The starting design is a 94-residue helical minibinder that sits against the DUF488 domain-containing protein of Avibacterium avium, mainly through its third and fourth helices.

Target sequence: MRFTVKRIYDKDFSQNDFRVLLDRLWPRGVSKLNAHITLWEKELSPSSELRKRYHRAEMPYSEFAQQYTQELTQNTELVQDFLQKIANQNEVVLITAVKDIAHSHVPILLKMLENDLNR

Starting design: HEEEEEEKEEKELEQYKEFLINFFKEHGGSEEKQEEYIKELDEIMKEYRIDKDVDRFFNLMEDVIDDFIGDNEELFDEFQKQFDELMKKIEKEQ

The predicted pose of the binder on its target:
């Protein structure tokens, strides 16, 4: 299984992409009919408290990454349930509305998913 | 052209802010909590007028929405329904 990461506003989606939205709220300005989202996994996103502190610049990305990783390890059933939903896919497209993906929650979740799949 | 686009953008963000205010008043608890959320939205709008950063505006507004909704799935579903209706109206008017 292979993961790719795209922003919901990118224009290079394939018609048959297995598209997983990882944001808690639906992306503004995006039609649900036109987005062709296969799974909306809002429960895998960072907690509201953690995201609020990070958006207000109360922590560096490294601390955000550590705390979000801790949230995910404390909710392993959510991660395992997601892995079961995608088990039959060869390629999964992870999607977010976030502009700066490199400093978002997506790389952190991706690393955890890849580690779990290599077990 | 840049000034006209910023003026149109600000008006759209004011419409979004007014939508949020109405949603908080319709579904909020005490008037004191409603006023606290509304003040936070006003501060976010003031910050946008200074830095013109639309992405930061929406990040902060969405944080307020998440705080308001909490774990209330029914309220989350109602918010998404009303937001989708707003976006459809805006698309028709354009």
């Amino acid at each position: 299984m292979r993961f790719t990461v795209k922003r919901i506003y990118d224009k290079d989606f394939s018609q048959n992409d297995f598209r997983v939205l990882l944001d808690r709220l639906w992306p503004r300005g995006v039609s649900k009919l036109n987005a062709h989202i296969t799974l909306w996994e809002k429960e895998l996103s960072p907690s509201s408290e953690l995201r609020k502190r990070y958006h207000r610049a109360e922590m560096p990305y490294s601390e955000f990454a550590q705390q979000y990783t801790q949230e995910l390890t404390q909710n392993t059933e959510l991660v395992q349930d997601f892995l079961q939903k995608i088990a039959n896919q060869n390629e999964v497209v992870l999607i977010t509305a976030v502009k700066d993906i490199a400093h978002s929650h997506v790389p952190i979740l991706l690393k955890m998913l890849e580690n779990d799949l290599n077990r | 052209h840049e000034e006209e686009e910023e003026e149109k953008e600000e008006k759209e963000l004011e419409q979004y802010k007014e939508f949020l205010i109405n949603f908080f008043k319709e579904h909020g608890g005490s008037e004191e909590k409603q006023e606290e959320y509304i003040k936070e939205l006003d501060e976010i709008m003031k910050e946008y007028r200074i830095d013109k950063d639309v992405d930061r505006f929406f990040n902060l507004m969405e944080d307020v929405i998440d705080d308001f909704i909490g774990d209330n799935e029914e309220l989350f579903d109602e918010f998404q329904k009303q937001f989708d209706e707003l976006m459809k109206k805006i698309e028709k008017e354009q």

Acidic side chains on binder helix 3 face the target helix carrying R51, K52 and H55. Both binder helices also lie along a target loop containing R24, L25 and R28, and helix 4 reaches target W40 and K42. All structures and binding effects here are inferred by computation, not observed. Each variant is built on and compared with the reference, the best design up to that point.

The first variant is D63R. Binder D63, on helix 3, forms a salt bridge with target R51, lies against K52 and hydrogen-bonds to H55. Computed binding is weaker, and no reliable pose emerges. The mutation probably suffers from putting a positive charge in an already basic patch.

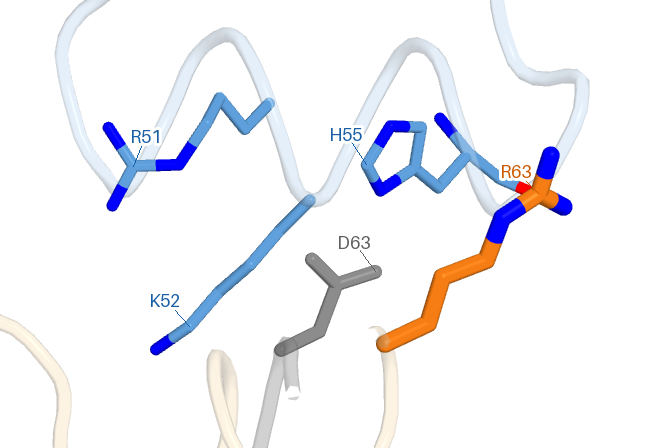
D63R beside target R51, K52 and H55, with the old side chain gray, the new one orange and target residues blue. These views use one predicted model apiece and draw its polar contacts as dashes; the discussion ignores those that don't recur across predictions.

D55K and F58A come together on helix 3, where D55 pairs with target R28 and K99, and F58 rests on R28. The pair is predicted to underperform the reference by a wide margin. The binder cannot be placed with confidence. Charge reversal and loss of the ring could each contribute.

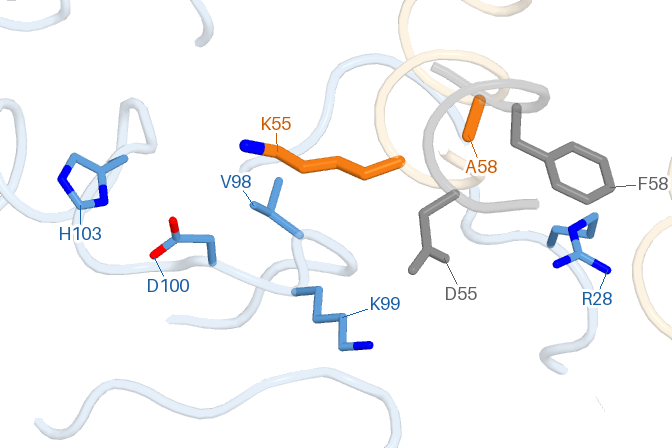
D55K and F58A with target R28, V98, K99, D100 and H103.

L60S replaces a helix 3 leucine that only grazes target H55. The result is a predicted affinity loss, with an uncertain pose. So faint a contact explains little; serine may instead weaken the binder's own helix or packing.

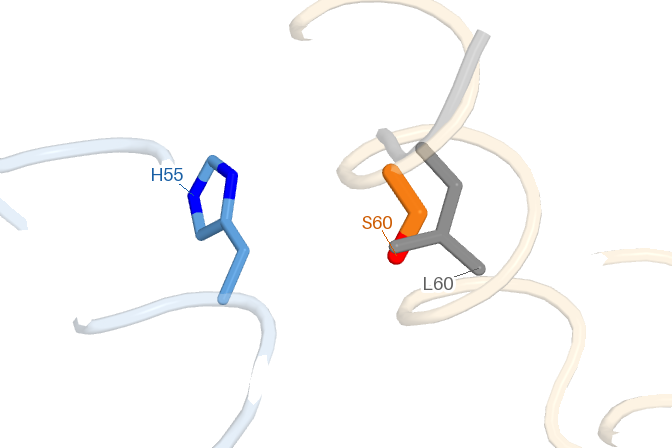
L60S near target H55.

D63E lengthens the acid facing target R51, K52 and H55, while G70A alters a loop glycine whose backbone hydrogen-bonds to target R24. With both in place, the target is expected to be engaged less well. No dependable pose is found. Either the longer acid or a less flexible loop could be responsible.

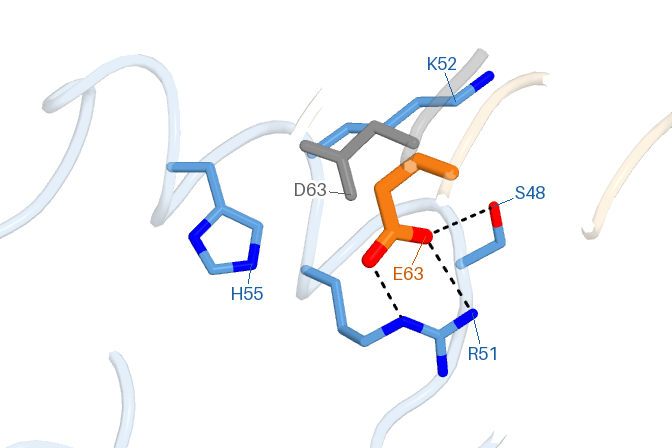
D63E with target S48, R51, K52 and H55.

E62Q and F76I change two neighbors of target L25, on helices 3 and 4 respectively; F76 also contacts W40 and K42. The computation gives weaker binding. With no settled pose, the lost charge and the lost ring cannot be weighed separately.

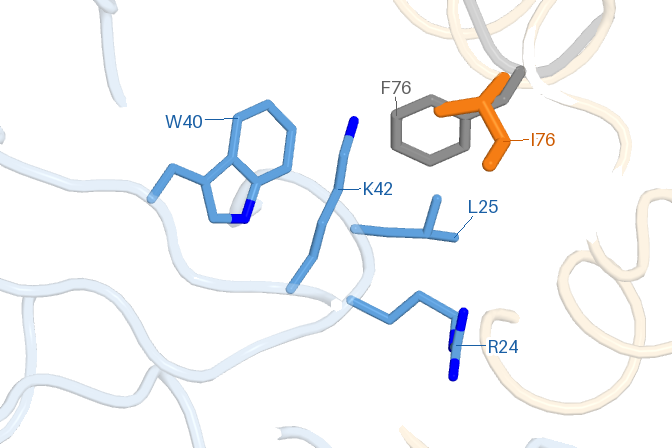
F76I with target R24, L25, W40 and K42.

D66E extends the helix 3 acid that bridges target R24 and R51. It is predicted to roughly match the reference. Glutamate keeps both salt bridges and adds a hydrogen bond to target S48, so the site seems to accommodate either length.

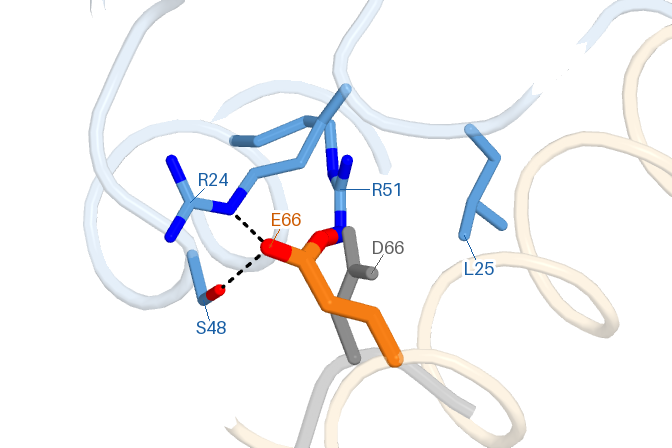
D66E with target R24, L25, S48 and R51.

N59F puts an aromatic ring where a helix 3 asparagine leans on target H55. Predicted affinity falls. The pose is unreliable, leaving the added bulk as only a tentative explanation.

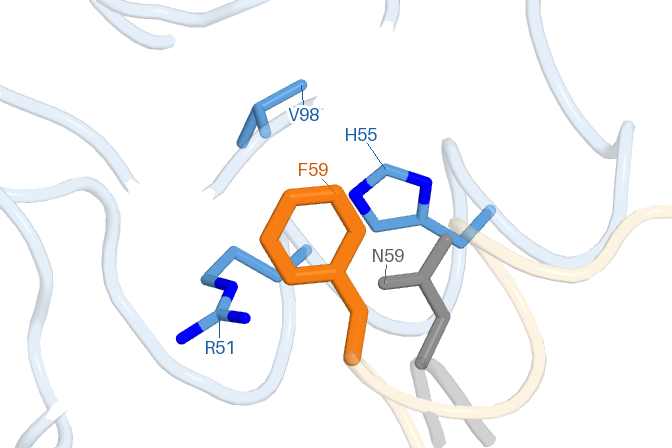
N59F with target R51, H55 and V98.

E62Y and F76E exchange acid and aromatic character between two positions touching target L25, with F76 also meeting W40 and K42. The modelled binder engages the target about as well as the reference does. Y62 stays on L25 and hydrogen-bonds to the backbone of target W26 and R28, while E76 trades the ring's packing for a salt bridge to K42. Gains and losses may cancel.

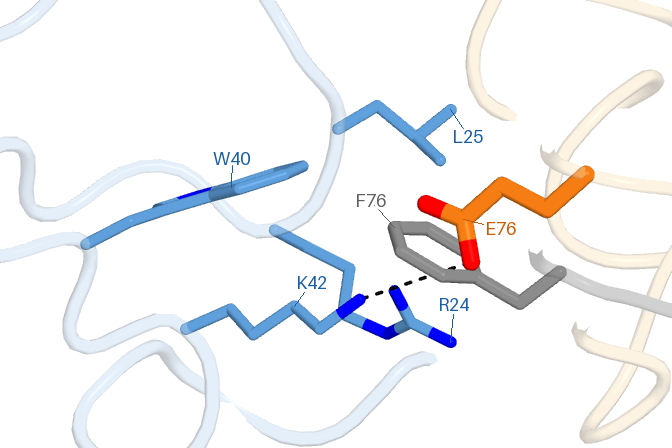
F76E with target R24, L25, W40 and K42.

F83Q replaces a helix 4 ring lying against target R28. Computed binding is tighter, and this variant becomes the reference. Q83 still contacts R28, and binder Q80 now reaches target W26. A flexible polar side chain may let the helix settle more comfortably along the loop.

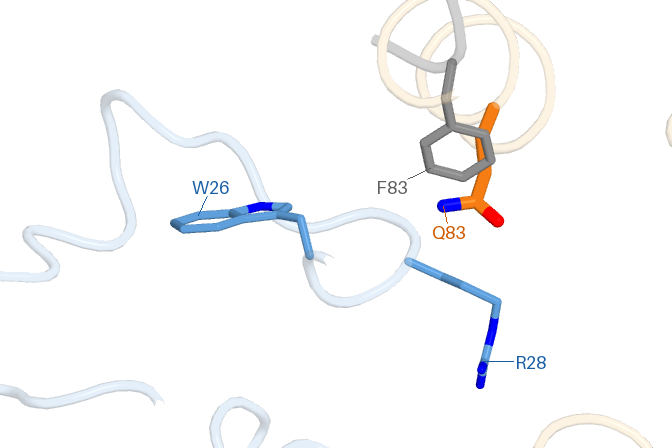
F83Q with target W26 and R28.

D63H and D67E alter neighboring turns of helix 3, where D63 meets target R51, K52 and H55, and D67 pairs with K52. Together they are predicted to underperform the reference. H63 contacts target S48 and K52, but neither it nor binder D66 bridges to R51, and E67 lies near the like-charged target E49. Losing the pairing with R51 is a plausible cause, though neither mutation is isolated.

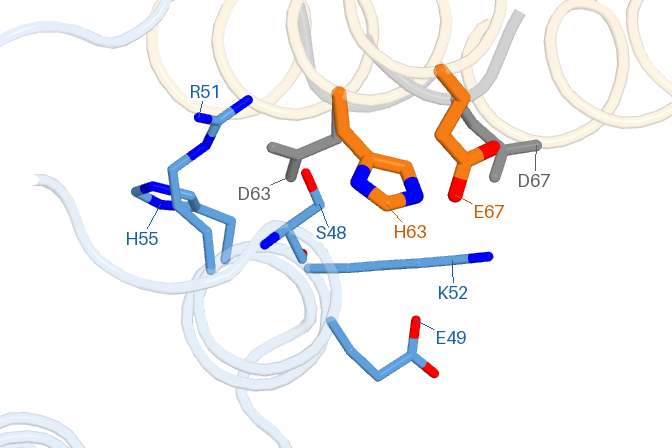
D63H and D67E with target S48, E49, R51, K52 and H55.

E47Y changes a helix 2 acid that, in the current reference, pairs with target R56. Predicted affinity is essentially level. The tyrosine finds no stable partner, which suggests that this salt bridge is dispensable.

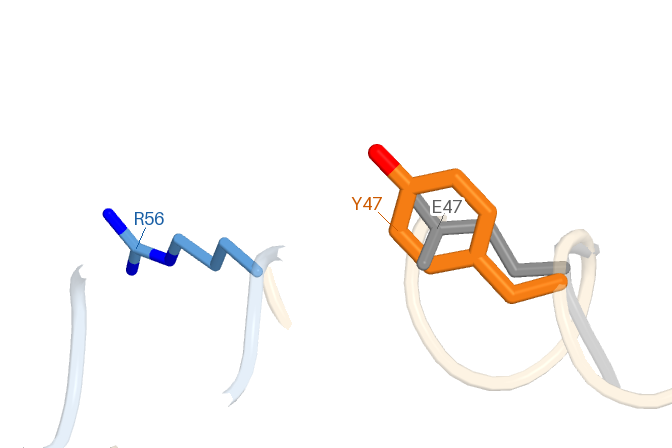
E47Y near target R56.

N59T puts a small branched side chain at the position touching target H55. With it in place, the target is expected to be held about equally well. T59 keeps that contact, so another small polar residue apparently serves.

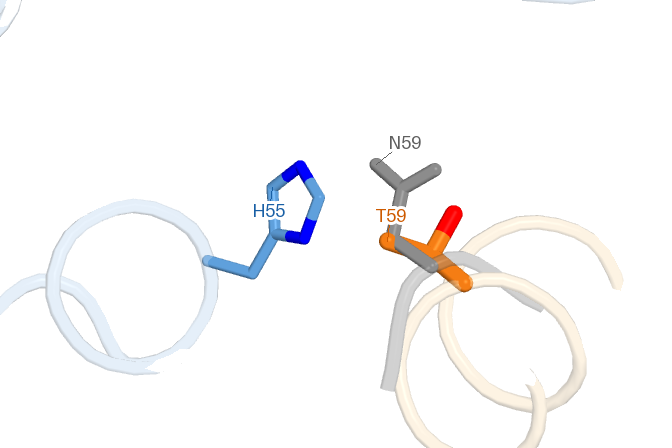
N59T beside target H55.

D67W replaces the acid that lies against target K52 and forms a salt bridge with it. The computed effect is weaker binding. Tryptophan hardly reaches the lysine, and binder F76 shifts from target L25 to W26. The ring probably offers too little to replace the charge pair.

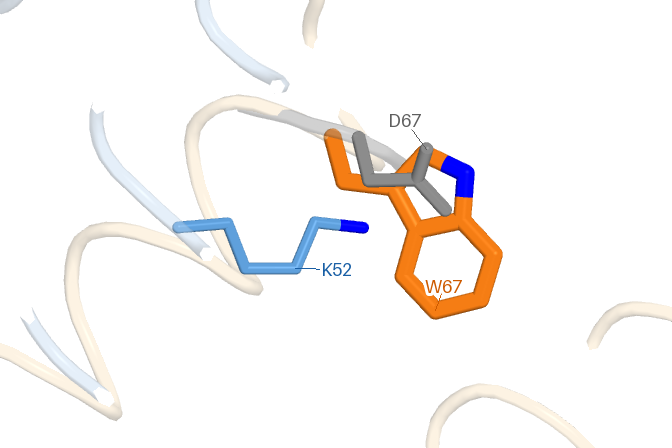
D67W beside target K52.

Q83H brings a ring back to the position contacting target R28. It is predicted to fall short of the reference, and its pose is uncertain. Since glutamine fares better than both phenylalanine and histidine, flexibility may matter more here than polarity alone.

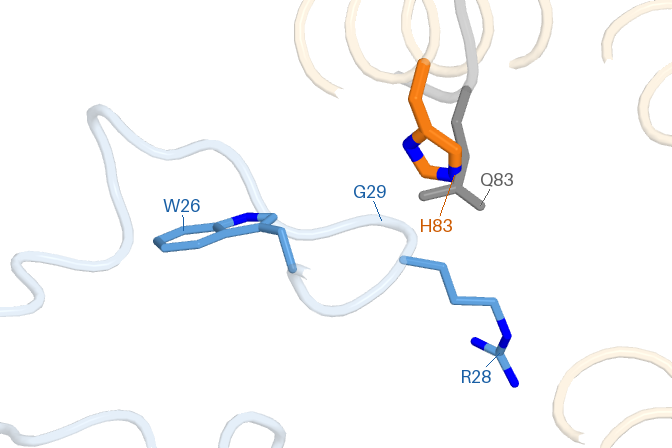
Q83H with target W26, R28 and G29.

D66R reverses the charge of an acid that bridges target R24 and R51 and, in this reference, hydrogen-bonds to S48. The prediction is near parity in affinity. R66 sits close to both arginines, but lies against R24, L25 and S48 and hydrogen-bonds to S48 and the P46 backbone. Binder E62 also picks up a salt bridge to R51. These contacts may offset the repulsion.

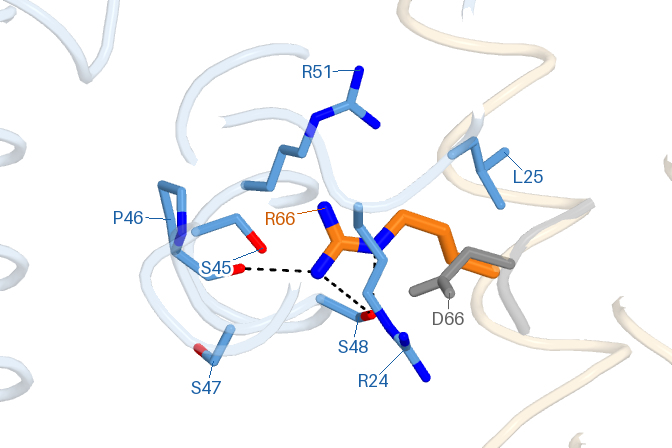
D66R with target R24, L25, S45, P46, S47, S48 and R51.

F58Y adds a hydroxyl to the ring on target R28, and D67E lengthens the acid paired with target K52. With both in place, the modelled binder engages the target better, and both are carried forward. Y58 remains on R28 and E67 keeps the salt bridge, so the contacts do not explain the gain or assign it to either mutation. D67E also appeared in the less favorable pair with D63H, so it does not guarantee an improvement.

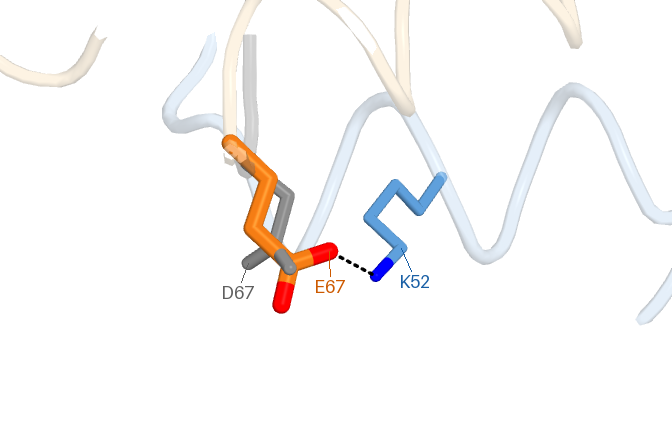
D67E beside target K52.

M87N replaces a helix 4 methionine resting on target G29. Computed binding is much tighter, making this the new reference. N87 hydrogen-bonds to the backbone of target P27, G29 and V30 and fits against the loop from R28 to S31. Binder D84 gains a hydrogen bond to the K32 backbone, and Q80 moves from target W26 to W40. The likely reason is that a short amide can satisfy exposed backbone groups as methionine cannot, anchoring this end of the helix.

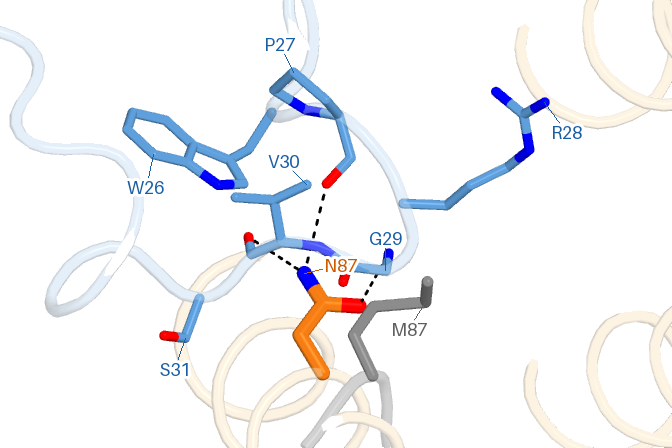
M87N with target W26, P27, R28, G29, V30 and S31, the old binder laid onto the new pose.

I65A trims a helix 3 residue that now only brushes target L25. It is predicted to perform about like the reference. Alanine remains in marginal contact, suggesting that bulk here adds little.

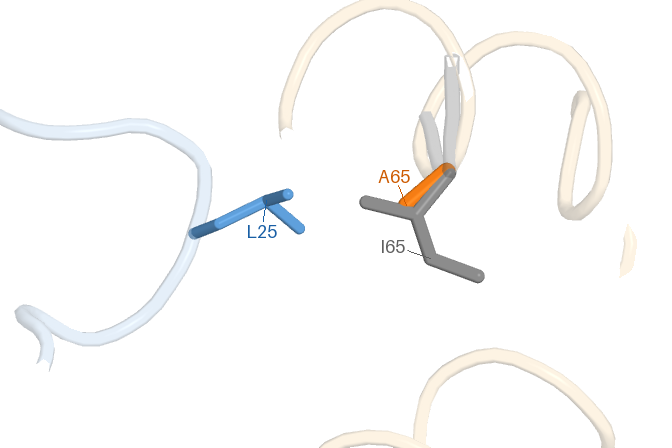
I65A near target L25.

N59F is tried on the current reference, where the asparagine still touches target H55. The outcome is a predicted affinity loss. F59 contacts H55 and target V98, and binder D55 gains hydrogen bonds to the backbone of target K99 and D100, but binder D63 no longer packs against H55. The ring may displace a more useful contact, which would fit the tolerance of the smaller threonine.

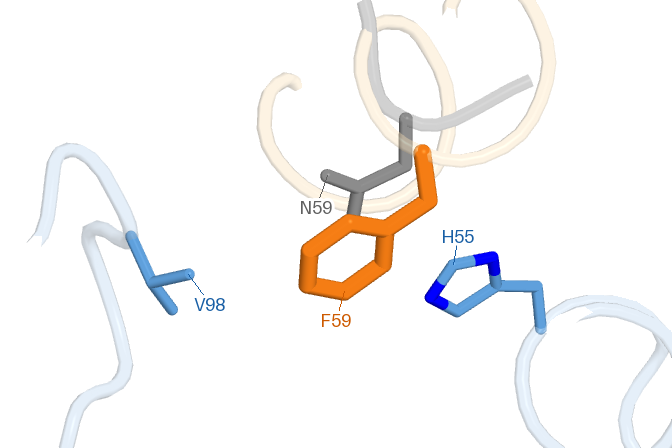
N59F with target H55 and V98.

The best design overall carries F58Y, D67E, F83Q and M87N. It is predicted to bind far better than the starting design, with a confidently modelled interface.

Final design: HEEEEEEKEEKELEQYKEFLINFFKEHGGSEEKQEEYIKELDEIMKEYRIDKDVDRFYNLMEDVIDEFIGDNEELFDEFQKQQDELNKKIEKEQ

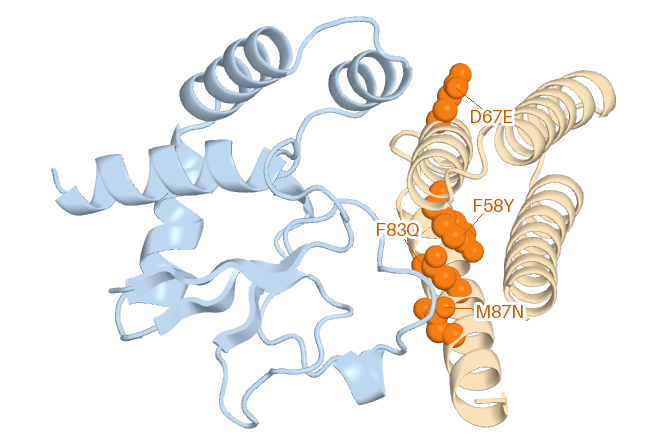
The final complex, with the target pale blue, the binder pale orange and side chains that differ from the start as orange spheres.

On helix 3, the predictions favor acids facing the target's basic residues: D63 at R51, K52 and H55, an acid at 67 for K52, and probably D55 at K99. Position 66 bridges R24 and R51 but accepts glutamate or even arginine. The favored design keeps an aromatic at 58 against target R28, a small polar residue at 59 against H55, and leucine at 60. Positions 47 and 65 appear tolerant.

On helix 4, the predictions favor polar side chains along the target loop, above all asparagine at 87 for the backbone of P27, G29 and V30. Glutamine is preferred at 83, although it is not among the final design's main contacts. Binder F76 covers target L25, W40 and K42, with Q80 on W40, D84 on K32, and E91 on V30, S31 and N34. The computed results argue against a positive charge at 63, bulky rings at 59, 67 or 83, serine at 60, and giving up the acid at 55 together with the ring at 58.